The binder covers a helical surface of a WXG100 family type VII secretion target from Micromonosporaceae, where small patches of alanine and valine lie among charged and polar side chains.

Target sequence: MPFIGMDPESAKALAAKMSKTAETINQAVAQLTSAVDGVNWKGPDAERFKQEWKSNCVPAVKKVAEVLTSNGAKLNKEADEQVNTSK

Starting antibody Fv: VH: EVQLVQSGAEVKKPGASVKVSCKASGYTFTSYSISWVRQAPGQRLEWMGYIWYFDGEAKYNEKFTGRVTITRDTSASTAYMELSSLRSEDTAVYYCARDDVDIDKIASWYLGYWGQGTLVTVSS VL: DIQMTQSPSSLSASVGDRVTITCRASQDIFGWLNWYQQKPGKAPKLLLYYADNLASGVPSRFSGSGSGTDYTLTISSLQPEDFATYFCQQGFVSPKTFGGGTKVEIK

Modelled complex:
Amino acid sequence: MPFIGMDPESAKALAAKMSKTAETINQAVAQLTSAVDGVNWKGPDAERFKQEWKSNCVPAVKKVAEVLTSNGAKLNKEADEQVNTSK
Amino acid sequence: EVQLVQSGAEVKKPGASVKVSCKASGYTFTSYSISWVRQAPGQRLEWMGYIWYFDGEAKYNEKFTGRVTITRDTSASTAYMELSSLRSEDTAVYYCARDDVDIDKIASWYLGYWGQGTLVTVSS
Amino acid sequence: DIQMTQSPSSLSASVGDRVTITCRASQDIFGWLNWYQQKPGKAPKLLLYYADNLASGVPSRFSGSGSGTDYTLTISSLQPEDFATYFCQQGFVSPKTFGGGTKVEIK
């Protein structure tokens, strides 16, 4: 069984923080997207901002949340495997 | 094999409370969150909340604000959902389900394993 | 809350038919869309997750597609055991809302 390089309890704590942070990020993305879509703001500056938000900002922030979710789950599973093997 | 076994059907009067249990086996209980979902007759599934795998903190659908409490007993590998101030529209089948994620993909959480359901009937 | 709208609410089909069910989210859910099958009196069963990934043991006649707000479940050749109700669910944000379901009935 490969060693994960840290204490399993500490690994699970980090994994938990990563997962919780990802959920917070997803919630913020959903809330801000709704707010941007609902704003009564017109003109070329408004359209540029809305395009930048939807096309660039949201995907970048969402990518961070996805990486945290996937790696948090992976770390948690590996930490559990380490504990089970050590028993 | 992963199993979630729920407590039996309940009949309650309006204003009462019900507590449904969900005993997990076949996996490390504290490695996965448990969601609670209900289904009233002829209605869609409705997510009620979950209890988080690491610290046992619960998060709730605000539609149930103040009426639902989700807890667990890690020594018994059991999750609980208690719904108070019952009304006739709370008549439903209540499910527990394990929140899973595929570690090889950028993941949504999905409900990979479900309990058999617990019918709660609220009648005067 | 993100609203999930399924269509159709019901359909009649014959064994061997190609069946298509759609699911629309009220905002972008970035592929965080799951599909479940439910037979009368039974708990839902996971079919697909993350839009197009088959759950373990699910036959390859089931497939998923879509992005953004619009997602599709397809059964390429309907079998007798596929007559059931199908639900989508978004897994992006809490509350993790479900669609209203699509009942697939024998013609």

Antibody residues are marked HC (heavy chain) or LC (light chain) and numbered sequentially along each chain; unmarked residues belong to the target. All structures and binding effects are computed, and none has been tested by experiment. Each round modifies the parent sequence, the best design up to that point.

## Round 1

HC S31R/D55R is predicted to impair binding. In the parent sequence, HC Ser31 hydrogen-bonds to Asn76 and Asp80, and HC Asp55 forms a salt bridge with Lys20. Reversing the charge beside that lysine may cause repulsion, but the variant cannot be placed reliably on the target.

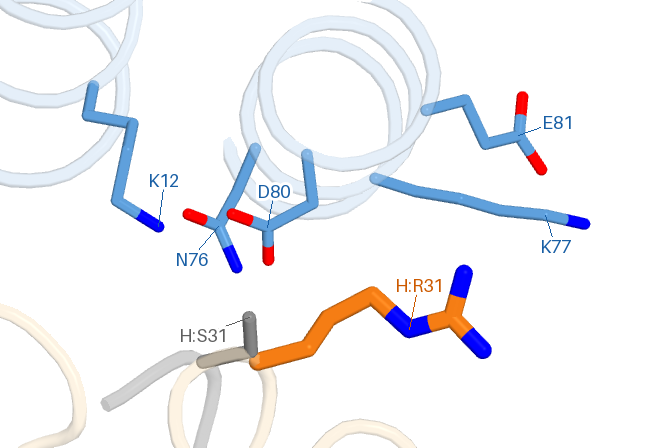
HC S31R near Lys12, Asn76, Lys77, Asp80 and Glu81, with the old side chain gray, the new one orange and target residues blue. These views use one predicted model apiece and draw its polar contacts as dashes; the discussion ignores those that don't recur across predictions.

## Round 2

With HC Y53W, predicted binding is much stronger. The tyrosine in this CDR-H2 position contacts only Asn76, whereas tryptophan also reaches Lys12, Ala15 and Ala16. Its larger ring probably buries more of the nonpolar surface offered by the alanines and the lysine's hydrocarbon chain. HC Ser31 gains a hydrogen bond to Lys12, while HC Glu57 loses its salt bridge with Lys20. The replacement is kept.

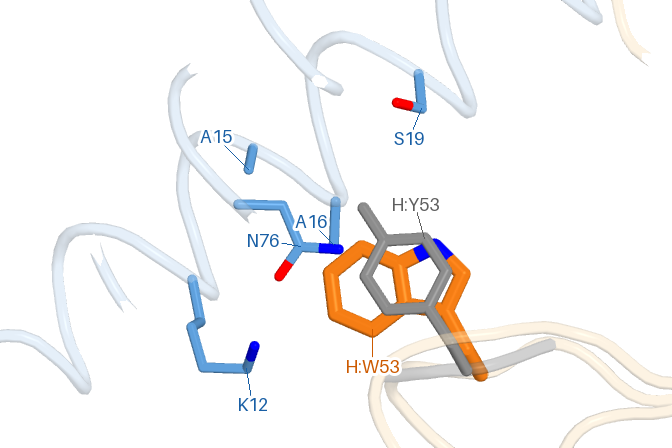
HC Y53W with Lys12, Ala15, Ala16, Ser19 and Asn76.

## Round 3

Predicted affinity is much lower for HC S31D/Y50S. The aspartate pairs with Lys12 but lies close to Asp80, whereas neutral HC Ser31 hydrogen-bonds to both. Shortening HC Tyr50 removes its hydrogen bonds to Lys20 and Glu23. Repulsion and lost contacts could both contribute.

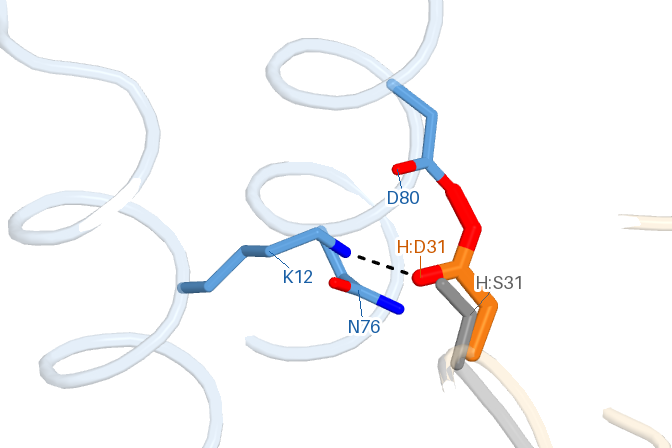
HC S31D with Lys12, Asn76 and Asp80.

## Round 4

The HC W53F/LC V93H variant is expected to be a much weaker binder. It shrinks the ring covering Ala15 and Ala16 and substitutes a larger, polar group for the valine against Asn26, Gln27 and Ala30. No dependable complex emerges, so the new contacts are unknown.

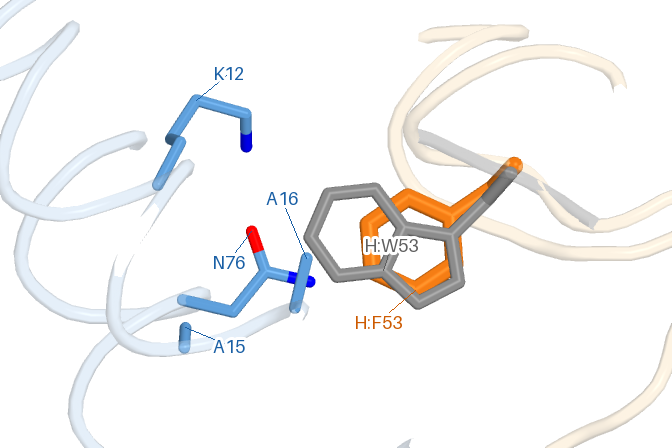
HC W53F overlaid on the parent pose, with Lys12, Ala15, Ala16 and Asn76.

## Round 5

LC F30L/S94V is computed to be favorable. Leucine gives up the phenylalanine's contact with Val29, stays against Val58 and Lys62, and adds a backbone hydrogen bond to Lys62. LC Tyr50 also gains a bond to that lysine. LC Val94 preserves the serine's backbone bond to Gln27. The smaller leucine may let CDR-L1 settle closer, although neither replacement is tested alone. Both are carried forward.

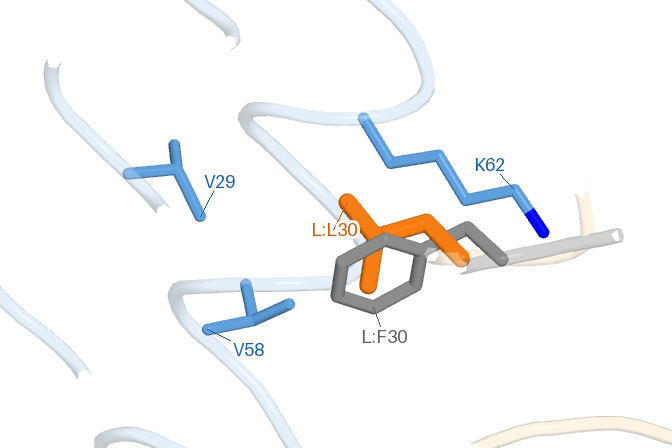
LC F30L with Val29, Val58 and Lys62.

## Round 6

HC K105R leaves predicted binding essentially unchanged. The lysine has no persistent target contact, and arginine only grazes Ser70, suggesting a peripheral position. The parent sequence is retained.

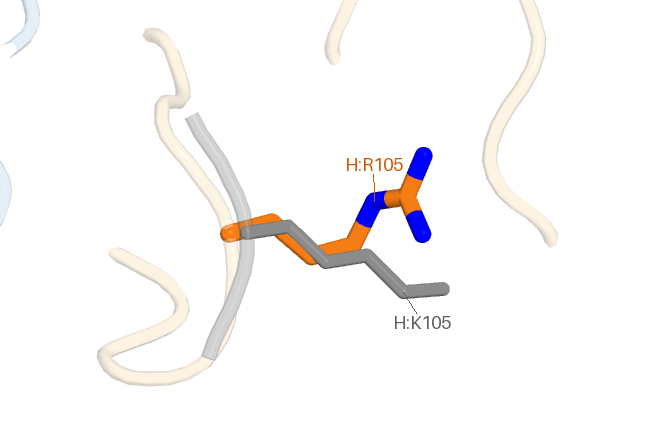
HC K105R, with no target residue near enough to draw.

## Round 7

With LC Y50R, predicted affinity stays about the same. Tyrosine hydrogen-bonds to both Lys62 and Glu66. Arginine forms a salt bridge with Glu66 but brings positive charge near Lys62, and the two effects may cancel. The tyrosine stays.

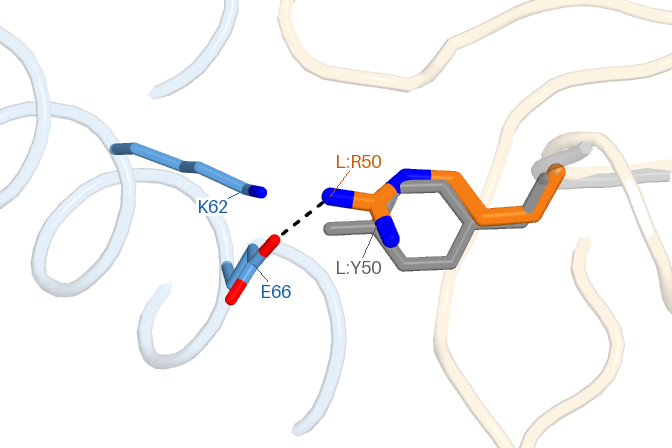
LC Y50R with Lys62 and Glu66.

## Round 8

HC S31R/LC F92Q is predicted to impair binding greatly. Arginine makes a salt bridge with Asp80 but lacks the serine's hydrogen bond to Lys12. Glutamine still touches Asn26, yet loses the phenylalanine's backbone bond to it and the packing against Val29 and Ala30. Uncovering that nonpolar patch plausibly costs more than the new charge pair returns.

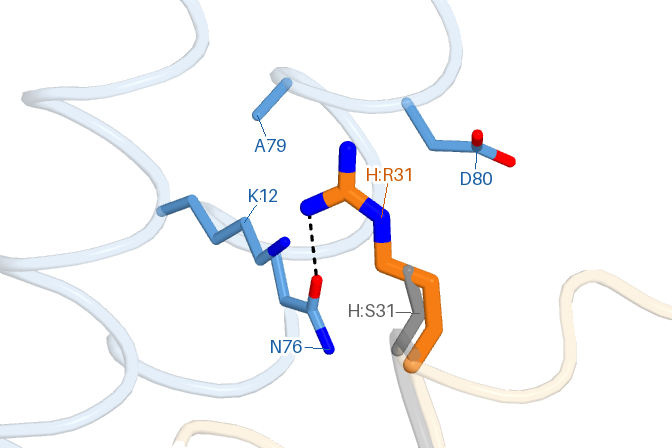
HC S31R with Lys12, Asn76, Ala79 and Asp80.

## Round 9

For HC T28S/W52L, predicted binding is much weaker. Serine drops the threonine's contact with Asp80, and leucine reaches only Lys20 where tryptophan spans Ala16, Ser19 and Lys20. HC Asp55 and HC Glu57 gain salt bridges with Lys20, which apparently cannot make up for the reduced packing.

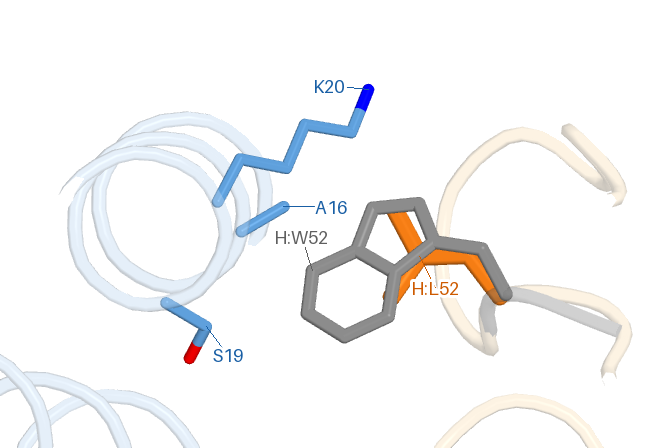
HC W52L with Ala16, Ser19 and Lys20.

## Round 10

HC I106P/LC G31D is predicted to improve binding. Where glycine makes no lasting contact, aspartate lies against Lys62 and forms a salt bridge. Neither isoleucine nor proline at HC 106 steadily touches the target, but HC Ile103 gains a backbone hydrogen bond to Ser70, while LC Leu30 loses its own to Lys62. The benefit may reflect charge pairing, a stiffer CDR-H3 or both. Both replacements enter the parent sequence.

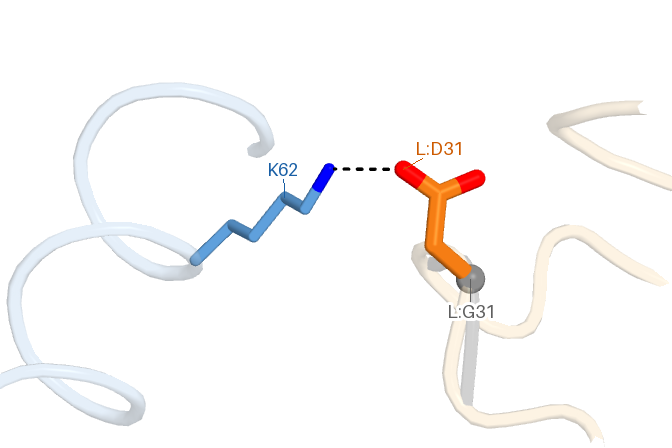
LC G31D with Lys62.

## Round 11

LC L30Y/F92L lowers predicted affinity. Tyrosine retains the leucine's contacts, extends to Val29 and hydrogen-bonds to Thr33. At LC 92, however, leucine loses Val29 and the backbone bond to Asn26, and nearby LC Val94 loses its bond to Gln27. These CDR-L3 losses may outweigh the CDR-L1 gains.

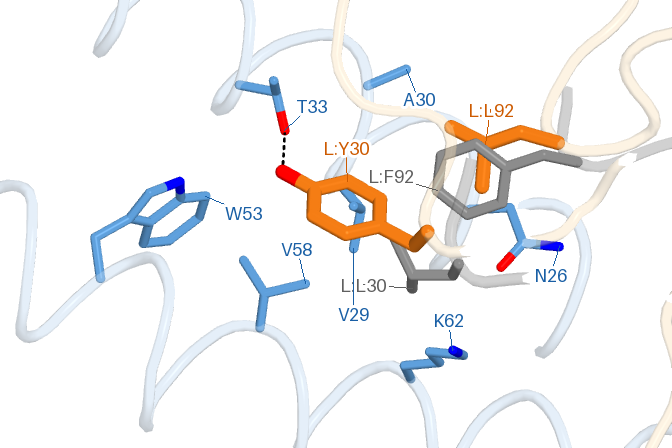
LC L30Y/F92L with target residues including Asn26, Val29, Ala30, Thr33, Val58 and Lys62.

## Round 12

LC F92K alone is computed to be highly unfavorable. Phenylalanine covers Asn26, Val29 and Ala30, and a flexible, charged lysine probably suits this largely nonpolar spot poorly. The variant's modeled position is too uncertain to confirm that explanation.

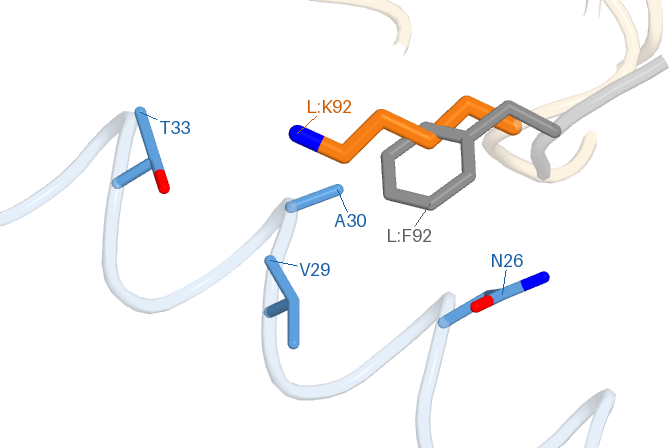
LC F92K overlaid on the parent pose, with Asn26, Val29, Ala30 and Thr33.

## Round 13

HC S31N/LC D31W gives much weaker predicted binding. Asparagine maintains the serine's bonds to Lys12 and Asp80 but not the backbone bond to Asn76. Tryptophan forfeits the Lys62 salt bridge and finds no stable contact in exchange, so its bulk appears to add little here.

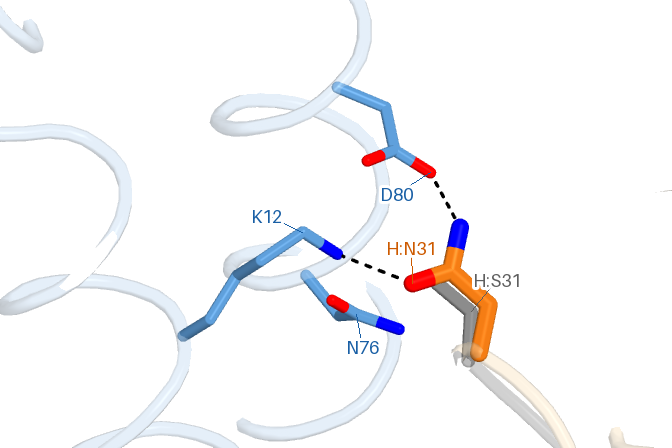
HC S31N with Lys12, Asn76 and Asp80.

## Round 14

The HC S31D/LC Y50D variant is expected to be a weaker binder. HC Asp31 again pairs with Lys12 at the price of approaching Asp80. LC Asp50 loses the tyrosine's packing and hydrogen bond with Glu66, as might be expected of a shorter side chain sharing that residue's charge. CDR-H3 gains contacts with Thr69 and Ser70, but HC Trp53 and HC Phe54 no longer rest against Lys12.

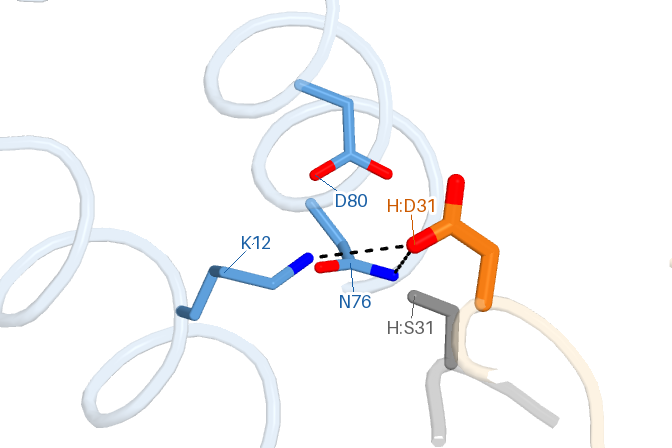
HC S31D beside Lys12, Asn76 and Asp80.

## Round 15

Predicted affinity is far lower with LC D31E/F92K. Glutamate conserves the charge that pairs with Lys62, while lysine removes the ring over Val29 and Ala30. Modeling yields no reliable bound arrangement. Given round 12, LC F92K could account for the result, leaving the glutamate's effect unknown.

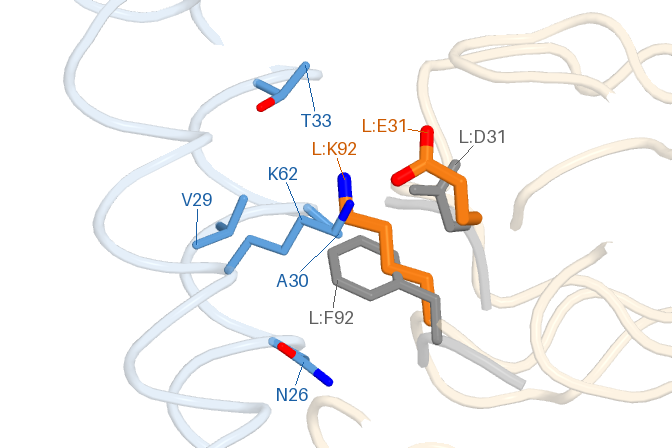
LC D31E/F92K overlaid on the parent pose, with Asn26, Val29, Ala30, Thr33 and Lys62.

## Round 16

HC W53F/LC F92W is computed to be unfavorable. LC Trp92 keeps the phenylalanine's contacts and adds a hydrogen bond to Asn26. HC Phe53 touches only Ala16, giving up Lys12, Ala15 and Asn76. The smaller HC ring is therefore the likelier cause, though the pairing prevents a firm assignment.

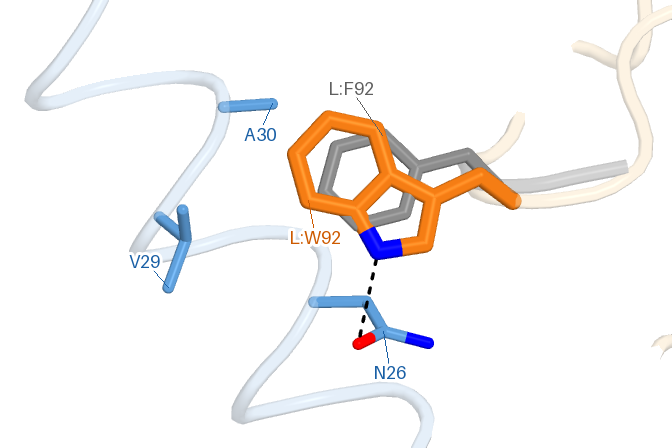
LC F92W with Asn26, Val29 and Ala30.

## Final design and target preferences

The best design comes from round 10 and carries HC Y53W/I106P and LC F30L/G31D/S94V. Its interface is modeled with confidence, and its predicted binding is much stronger than that of the starting antibody.

Final sequence: VH: EVQLVQSGAEVKKPGASVKVSCKASGYTFTSYSISWVRQAPGQRLEWMGYIWWFDGEAKYNEKFTGRVTITRDTSASTAYMELSSLRSEDTAVYYCARDDVDIDKPASWYLGYWGQGTLVTVSS VL: DIQMTQSPSSLSASVGDRVTITCRASQDILDWLNWYQQKPGKAPKLLLYYADNLASGVPSRFSGSGSGTDYTLTISSLQPEDFATYFCQQGFVVPKTFGGGTKVEIK

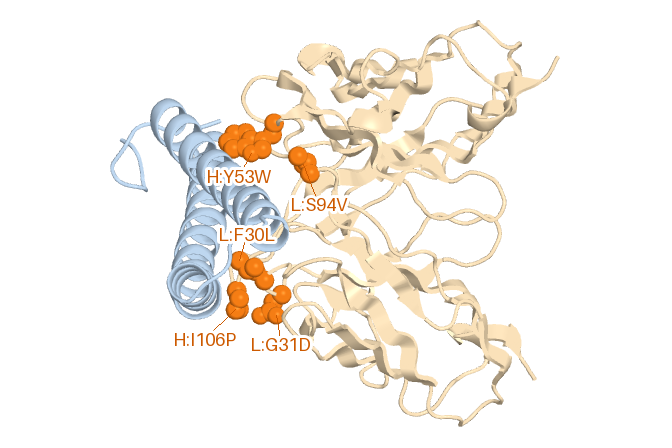
The final complex, with the target pale blue, the binder pale orange and side chains that differ from the start as orange spheres.

The predictions favor aromatic rings over two nonpolar patches: HC Trp52, Trp53 and Phe54 around the target's Ala16, and LC Phe92 on Val29 and Ala30. Single replacements directly support tryptophan over tyrosine at HC 53 and phenylalanine over lysine at LC 92. Leucine at LC 30 and aspartate at LC 31 appear to suit the Lys62 region, although each is favored only alongside its partner, LC Val94 and HC Pro106 respectively.

Where opposite target charges lie together, neutral hydroxyl groups appear well suited: HC Ser31 between Lys12 and Asp80, HC Tyr50 at Lys20 and Glu23, and LC Tyr50 at Glu66 beside Lys62. No variant that places a charge at these positions improves predicted binding. The models also argue against smaller side chains at HC 52 or HC 53 and nonaromatic ones at LC 92, even when new salt bridges or hydrogen bonds form elsewhere.